Edits to a minibinder against PilI

The target was twitching motility protein PilI from Propionivibrio, or possibly one domain of it.

Target sequence: MGQRGSLSQFQTYLANRLAGAGSQPAAGLLGVLSGEERWLLPLQDSGEVVPPPPLTAVPLTRPWFAGIANIRGDLYAVTDFAAFCGKEATPRSGSARLLLVGPRQGNNCALLVGRMLGLRNIADLTPTDSETPPHAWVGQTFSDKEGCTWRMLDVRQLMADEGFMSVGS

Starting binder: MSRRRKSELVRKLLEKAEAMDEEYKRTGVLDSELFDRVVTLIMYILNGRDSPPVVEEAEELLKQ

Computed backbone of the complex, before any changes:
């Protein structure tokens, strides 16, 4: 009852987020690997995913602030999401991607992540109990059928976070 | 604000940050408070926190 009620409550929350954004509800969740952690976000909260172009470093900023990207003439602030979470910096390997999270929300922000993990279906995930999340942008945790742990990323809360916005060192 | 205006303003703020860093490298002197404000304005504007007072502050800093 309670465990299944939590999944139902989350499914209702997700539907409301997607409807509130003024777009058709998306069927799936986008999986990303950041450091060694698996994150999920509603597909509707994601924009384009691109290989990282050369970044313009901004001097005297936090080491997790990767710099500014020019993507088709538009400038994006790029955050190394693993480094922002206190983990090792994301390797600039061939699997690294920029996840553009701004266009639907009117922002020009991108997350540098280690690898895209493709679409995930909420029906294949089981909510898990967890301690109080450390930040408002860390959402519900889940276990998949293979025993891996996933965390929901609330992009709106992330972009509102003062720590995320404070890029100067 | 429009995407074009946003990009133009951010490019100018970046140029200012680079100029301040170049001066710092030459002289060892940096107005840390001003520099922090310049980079914070870049982040605000790109993250959609671009109210008229924020834009006016950025434009005023660029006249300096």
């Amino acid at each position: 009852m309670g465990q299944r009620g939590s999944l139902s409550q989350f499914q209702t929350y997700l539907a409301n987020r997607l409807a509130g954004a003024g777009s058709q509800p998306a069927a799936g969740l986008l999986g990303v690997l950041s450091g060694e952690e698996r994150w999920l976000l509603p597909l509707q909260d994601s924009g384009e995913v691109v290989p990282p172009p050369p970044l313009t470093a901004v001097p005297l900023t936090r080491p997790w602030f990767a710099g500014i990207a020019n993507i088709r003439g538009d400038l994006y602030a790029v955050t190394d999401f693993a480094a922002f979470c206190g983990k090792e910096a994301t390797p600039r390997s061939g699997s690294a991607r920029l996840l553009l999270v701004g266009p639907r929300q009117g922002n020009n922000c991108a997350l540098l992540v280690g690898r895209m993990l493709g679409l995930r279906n909420i029906a294949d995930l089981t909510p898990t109990d967890s301690e109080t999340p450390p930040h408002a942008w860390v959402g519900q945790t889940f276990s998949d059928k293979e025993g891996c742990t996933w965390r929901m990323l609330d992009v709106r809360q992330l972009m509102a976070d003062e720590g995320f916005m404070s890029v100067g060192s | 604000m429009s995407r074009r205006r946003k990009s133009e303003l951010v490019r100018k703020l970046l140029e200012k940050a680079e100029a301040m860093d170049e001066e710092y490298k030459r002289t060892g002197v940096l107005d840390s408070e001003l520099f922090d404000r310049v980079v914070t304005l870049i982040m605000y504007i790109l993250n959609g926190r671009d109210s008229p007072p924020v834009v006016e502050e950025a434009e005023e800093l660029l006249k300096q």

All structures and binding effects described here were computed, not measured.

The first mutant tried S7D with R49W, and predicted binding dropped. The binder's Ser7 had only grazed the target, but its loop residue Arg49 had formed a salt bridge with target Glu162 and hydrogen bonds to the backbone of Met159 and Ala160. The mutant could not be placed reliably on the target. Tryptophan lacks the charge for that bridge, though either edit may have been responsible.

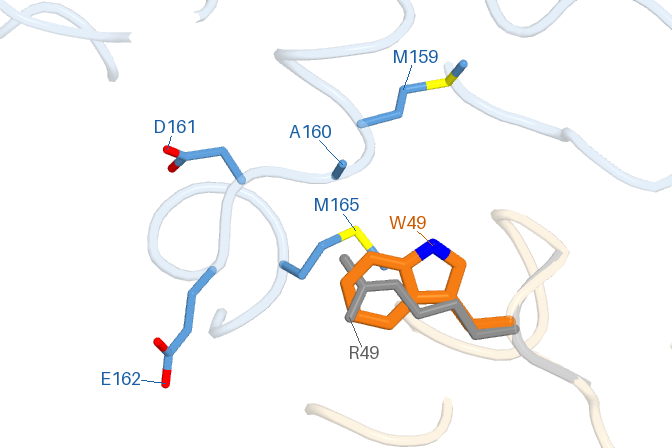
R49W beside target Met159, Ala160 and Glu162, with the old side chain gray, the new one orange and target residues blue. These views use one predicted model apiece and draw its polar contacts as dashes; only those that persist from model to model count as bonds in the text.

Set against the parent sequence, still the starting binder, the G48E and R49I mutant had inferior modelled binding, and its position was uncertain. Isoleucine could not reproduce the arginine's polar contacts, while glutamate added bulk and charge where the binder's Gly48 had brushed target Asn107. Both were plausible costs.

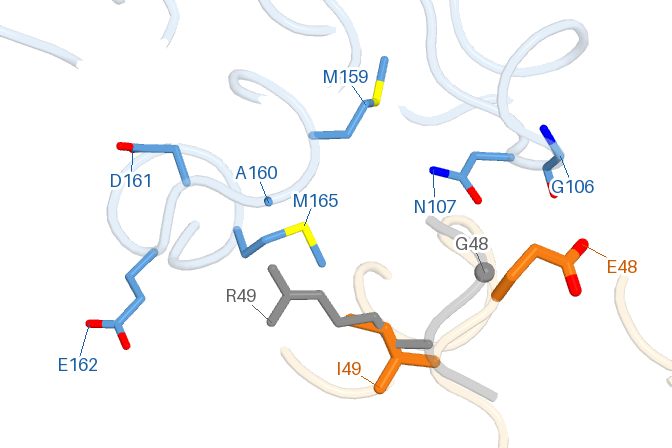
G48E and R49I near target Asn107, Met159 and Glu162.

In the N47E mutant, the binder's predicted hold was weaker. Its Asn47, on helix 2, had rested against target Met159 and Met165 and hydrogen-bonded to the Met159 backbone. No dependable bound structure emerged, but a longer, charged side chain probably suited these methionines poorly.

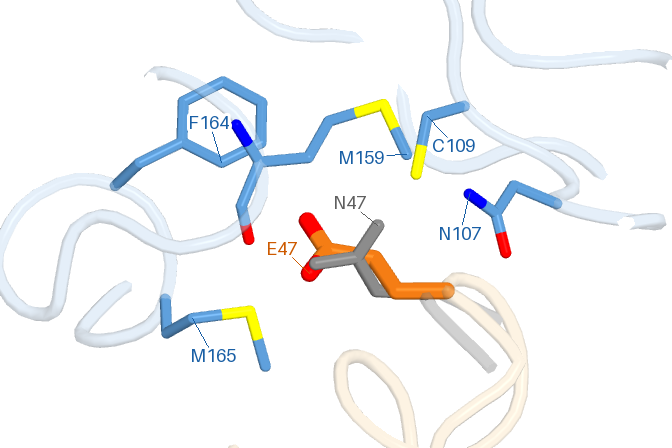
N47E near target Met159 and Met165.

The computed effect of K6L with E18Q was a reduction in binding, with no clear binding arrangement. On the binder's helix 1, Lys6 had donated a hydrogen bond to the backbone of target Gly106, which a leucine side chain cannot do. Its Glu18 had hardly reached target Thr56, making the lysine the likelier suspect.

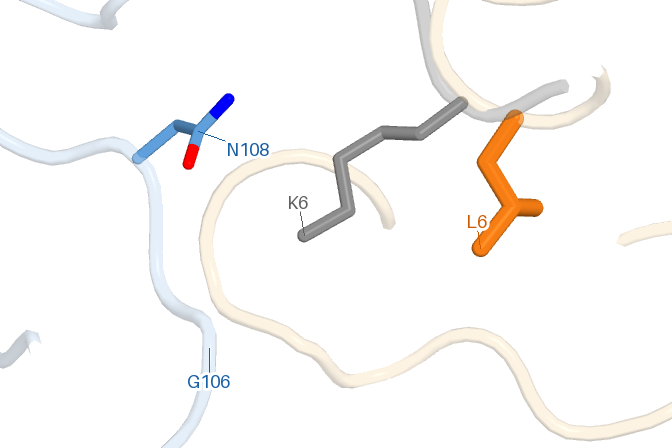
K6L near target Gly106 and Asn108.

Once R3H and V39Y were introduced, the predicted interaction weakened sharply. The binder's Arg3 had formed a salt bridge with target Asp74, and its Val39 had nestled against target Val58 and Thr61. Histidine is shorter than arginine and mostly uncharged, and tyrosine may have crowded the valine's site, but no trustworthy placement was available to check either idea.

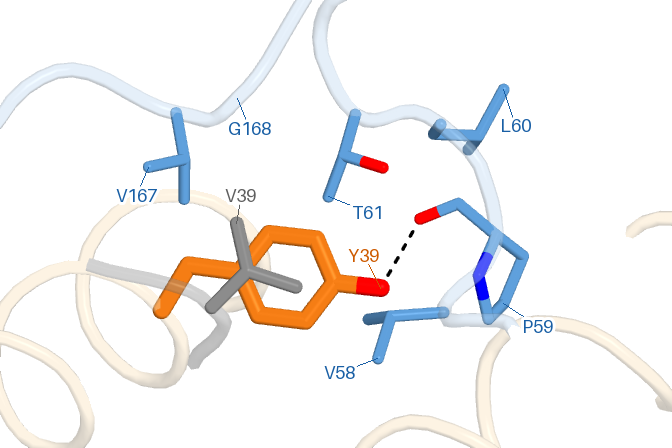
V39Y near target Val58 and Thr61.

The next mutant tried F35L with L46Y, and modelled binding fell steeply, leaving the complex ill-defined. On helix 2, the binder's Phe35 had covered target Pro59 and Leu60. Its Leu46 had fitted against target Leu75, Ala77 and Asn108, with a backbone-to-backbone hydrogen bond to that asparagine. Tyrosine may have been too large there, although its effect was not isolated.

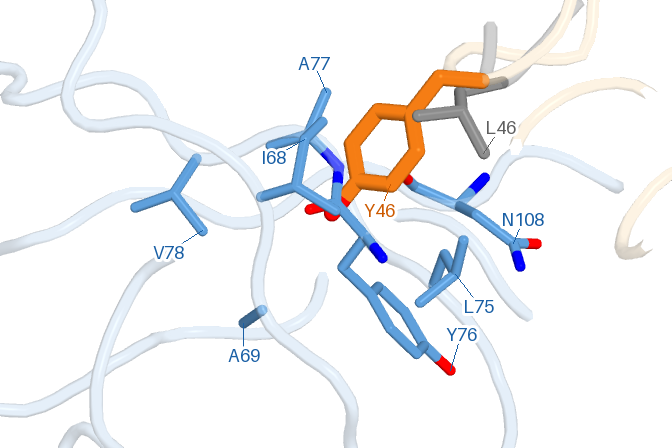
L46Y, laid onto the earlier design's pose, near target Leu75, Ala77 and Asn108.

Compared with the parent sequence, V10T gave inferior predicted binding and no reliable placement. The binder's Val10, on helix 1, had leaned on target Leu75. Threonine has nearly the same shape but exchanges a methyl for a hydroxyl, so the loss suggested that this contact preferred a nonpolar surface.

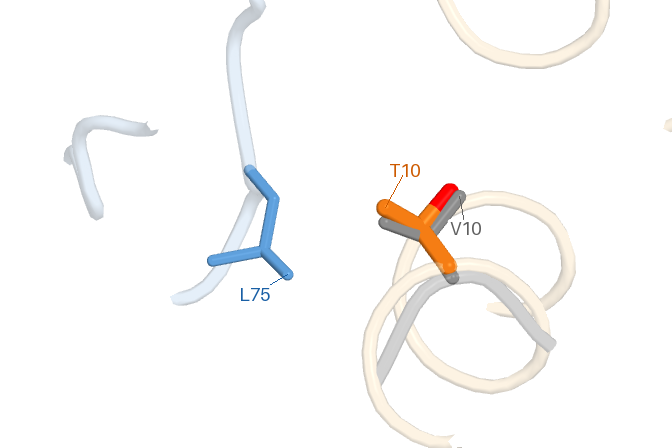
V10T beside target Leu75.

In the V10W and R49W mutant, the computed hold was much weaker, and the binder's position was again unresolved. One tryptophan put a bulky ring system where valine had met target Leu75, and the other removed the charge that had paired with target Glu162. Crowding and the lost salt bridge could both have contributed.

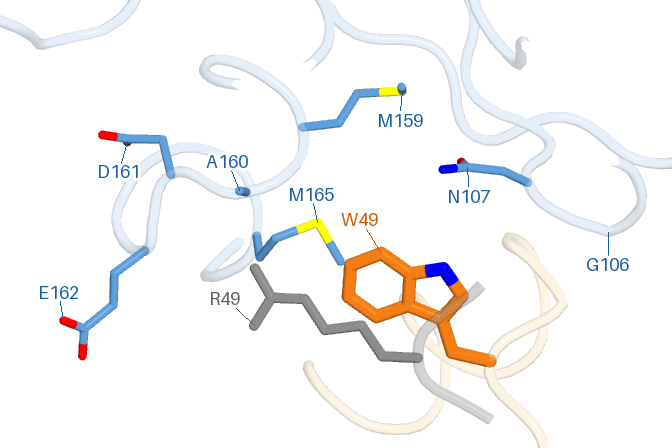
R49W near target Met159, Glu162 and Met165.

The predicted effect of L14Q was a reduction in binding. The binder's Leu14, a turn along from Val10, had lain against target Ile68. The mutant gave no credible complex, but an amide would be expected to pair poorly with that hydrocarbon side chain. The parent sequence remained the starting binder.

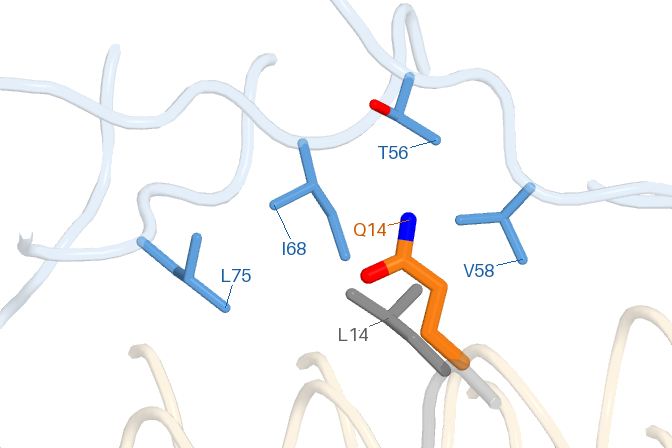
L14Q near target Val58 and Ile68.

Once Y24K and M43K were introduced, the modelled interaction strengthened. The binder's Tyr24 had made no steady contact, and lysine there only skimmed target Leu60. On helix 2, Lys43 kept the methionine's contacts with target Ala77, Phe164, Met165 and Val167 and added a hydrogen bond to the Phe164 backbone. Lysine can do both because its amine tips a long hydrocarbon stem. Elsewhere, the binder's Arg3 and Leu46 reached target Tyr76, while its Asn47 lost the bond to Met159. Neither edit was tested alone, and both entered the parent sequence.

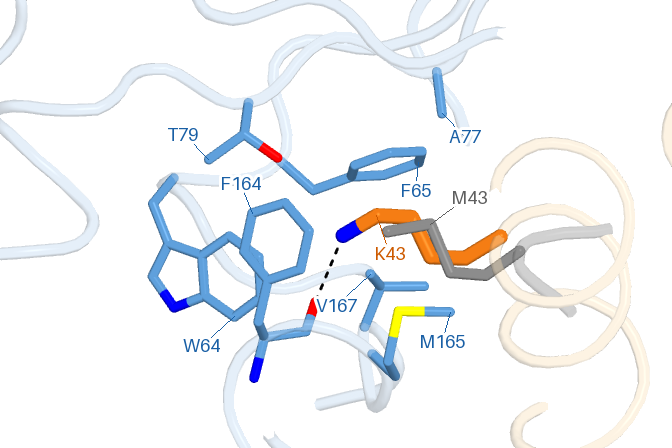
M43K among target Ala77, Phe164, Met165 and Val167.

The following mutant tried D21Y, and predicted binding rose greatly. The binder's Asp21, on helix 1, had touched target Pro59, whereas tyrosine spanned Pro59 and Leu60. Exchanging a carboxylate for a ring probably suited this nonpolar loop. The binder's Leu14 also regained contact with target Ile68, and D21Y was carried forward.

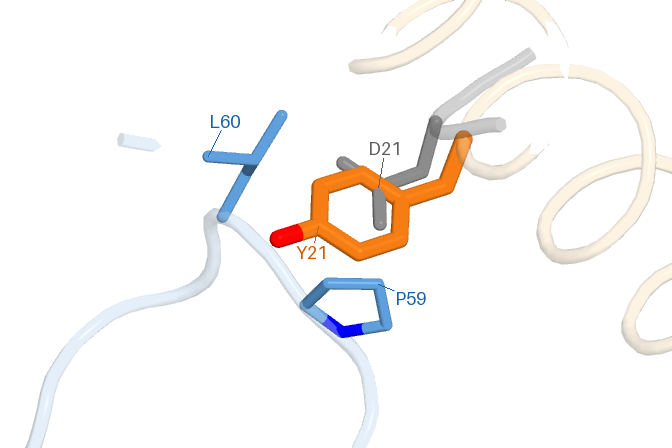
D21Y beside target Pro59 and Leu60.

Against this new parent sequence, the Y21W and Y44M mutant had far inferior computed binding. Tryptophan still met target Pro59 and Leu60, and methionine, like the binder's Tyr44 before it, met target Met165. However, the binder's Val39 lost target Thr61 and Val167, and its Lys43 lost Ala77. Helix 2 may have seated less well, but the contacts did not reveal which edit was responsible.

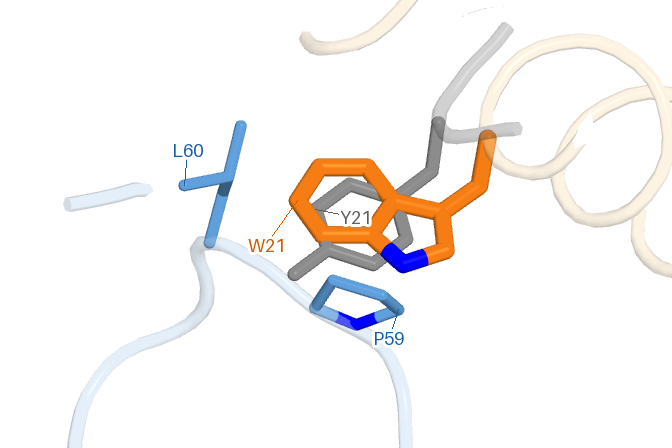
Y21W beside target Pro59 and Leu60.

In the R3L and L46V mutant, the predicted hold was much weaker, with no well-defined complex. The binder's Arg3 had lain against target Asp74 and hydrogen-bonded to Tyr76, a bond leucine could not supply. Valine, shorter than the binder's Leu46 and less comfortable in a helix, may also have underfilled the site at target Leu75, Tyr76 and Ala77.

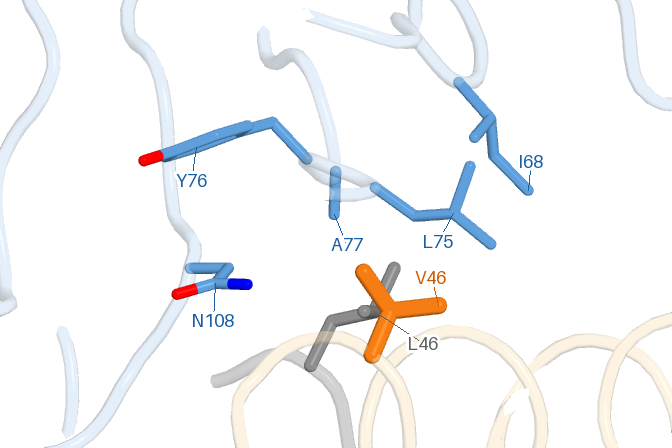
L46V near target Leu75, Tyr76, Ala77 and Asn108.

The modelled effect of N47Q was a reduction in binding. Glutamine kept the asparagine's contacts with target Cys109 and Met165 but lost Met159, and the binder's Lys43 traded contact with target Ala77 for a hydrogen bond to Thr79. Since glutamate had also done worse here, extra length seemed a problem even without charge.

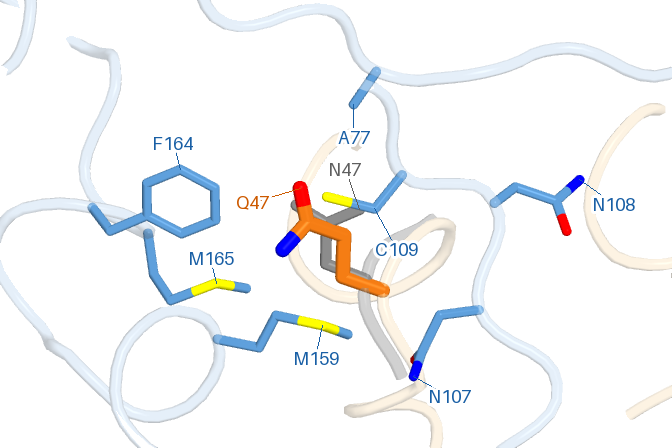
N47Q near target Cys109, Met159 and Met165.

Once S7N was introduced, the predicted interaction strengthened. By now the binder's Ser7 had come to touch target Leu75 and hydrogen-bond to its backbone. Asparagine kept that bond and added bonds to target Asp74 and the Gly73 backbone. A neutral amide can donate as well as accept, which may explain why it suited a spot where aspartate had been part of a poorer mutant. S7N joined the parent sequence.

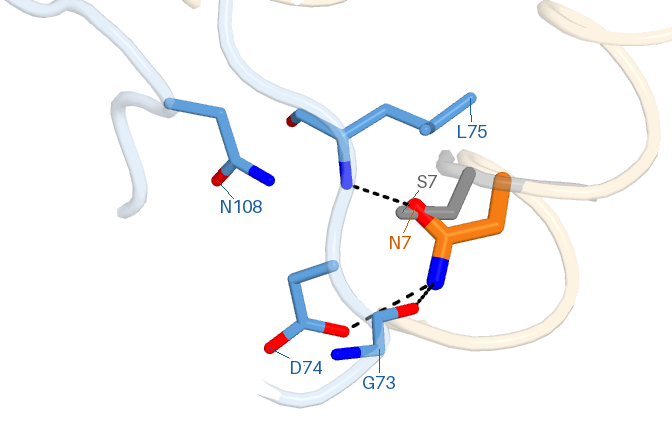
S7N beside target Gly73, Asp74 and Leu75.

Another mutant tried Y21K with F35N, and modelled binding held about steady. Each of the binder's rings had covered target Pro59 and Leu60, but lysine met only Pro59 and asparagine only Leu60. The binder's Ala17 reached Pro59, its Leu14 moved from target Ile68 to Val58, and its Asn7 exchanged bonds to Asp74 and Leu75 for packing against Leu75. These shifts may have balanced out, so the rings did not appear indispensable. Neither edit was kept.

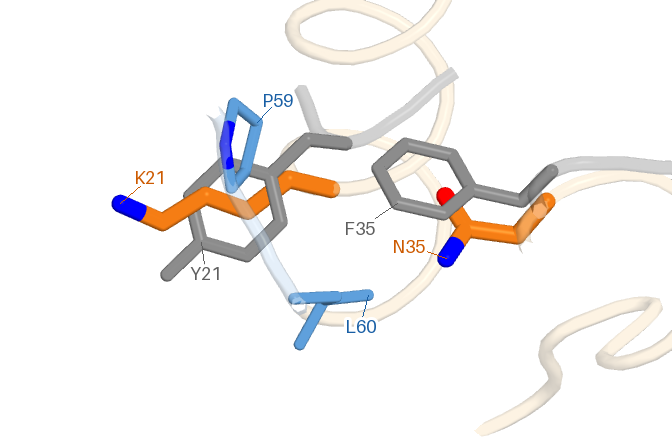
Y21K and F35N beside target Pro59 and Leu60.

Set against the parent sequence, K6L alone gave inferior predicted binding. The lysine's hydrogen bond to the backbone of target Gly106 vanished, and leucine found no lasting partner. The binder's Asn7 also lost its bond to target Leu75, and its Leu46 lost Tyr76. Together with the earlier K6L mutant, this suggested that a long donor helped secure the start of helix 1.

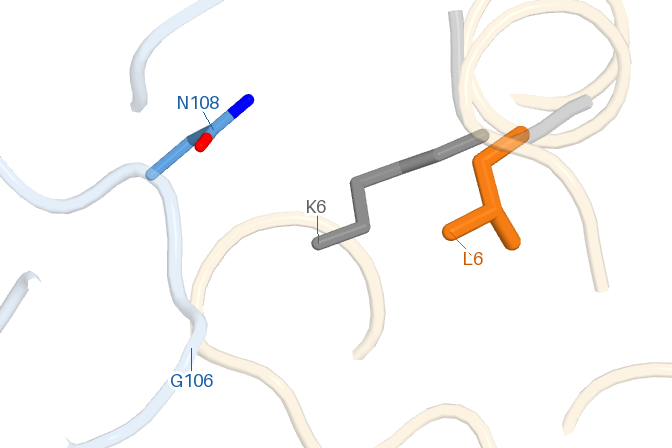
K6L near target Gly106 and Asn108.

In the F35H and T40N mutant, the computed hold was stronger. The binder's His35 stayed against target Leu60 and replaced packing at Pro59 with a hydrogen bond to its backbone. Where the binder's Thr40 had grazed the target's C-terminal tail, asparagine lay against Ser166 and bonded to the backbone of Val167 and Gly168. The binder's Glu18 also reached Pro59, while its Asn7 and Leu14 shifted as they had with Y21K and F35N. Either edit's new backbone bonding could have helped, and both were kept.

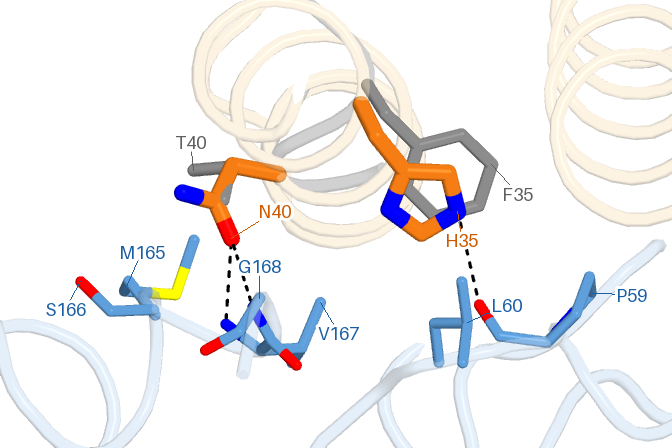
F35H and T40N near target Pro59, Leu60, Ser166, Val167 and Gly168.

The predicted effect of V10Y with K24F was a large reduction in binding. The binder's position 24 remained marginal beside target Leu60. Its Tyr10 reached target Ile68 as well as Leu75, but its Arg3, Asn7 and Arg11 lost contacts with target Asp74, Gly73 and Leu75, respectively. The ring may have pushed helix 1 away, consistent with the V10W mutant, although neither aromatic edit at position 10 was tested alone.

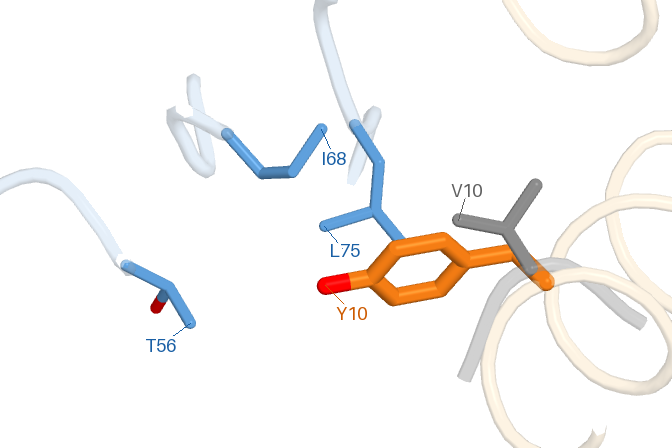
V10Y near target Ile68 and Leu75.

The best design therefore carried S7N, D21Y, Y24K, F35H, T40N and M43K. It had a confidently modelled interface and far better predicted binding than the start.

Final binder: MSRRRKNELVRKLLEKAEAMYEEKKRTGVLDSELHDRVVNLIKYILNGRDSPPVVEEAEELLKQ

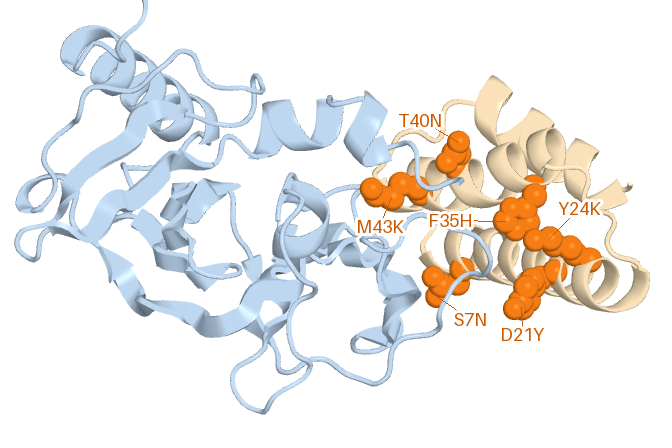
The final complex, with the target pale blue, the binder pale orange and side chains that differ from the start as orange spheres.

Against this target, the predictions favored modest nonpolar side chains at the center of the interface: the binder's Val10 and Leu46 at target Leu75, and its Leu14 and Val39 near target Val58. Polar replacements at binder positions 10 and 14 lowered predicted binding, and mutants with large rings at 10, 39 or 46 fared much worse, though always with a second edit. At target Pro59 and Leu60, tyrosine was strongly favored over aspartate at binder position 21, while position 35 accommodated polar side chains.

Around that center, the predictions favored hydrogen-bond donors facing the target's backbone: the binder's Lys6 at Gly106, Asn7 at Gly73 and, on evidence from paired edits, His35 at Pro59, Asn40 at Val167 and Gly168, and Lys43 at Phe164. They also supported keeping the binder's Asn47 short and neutral and, less directly, retaining its Arg3 and Arg49 opposite target Asp74 and Glu162.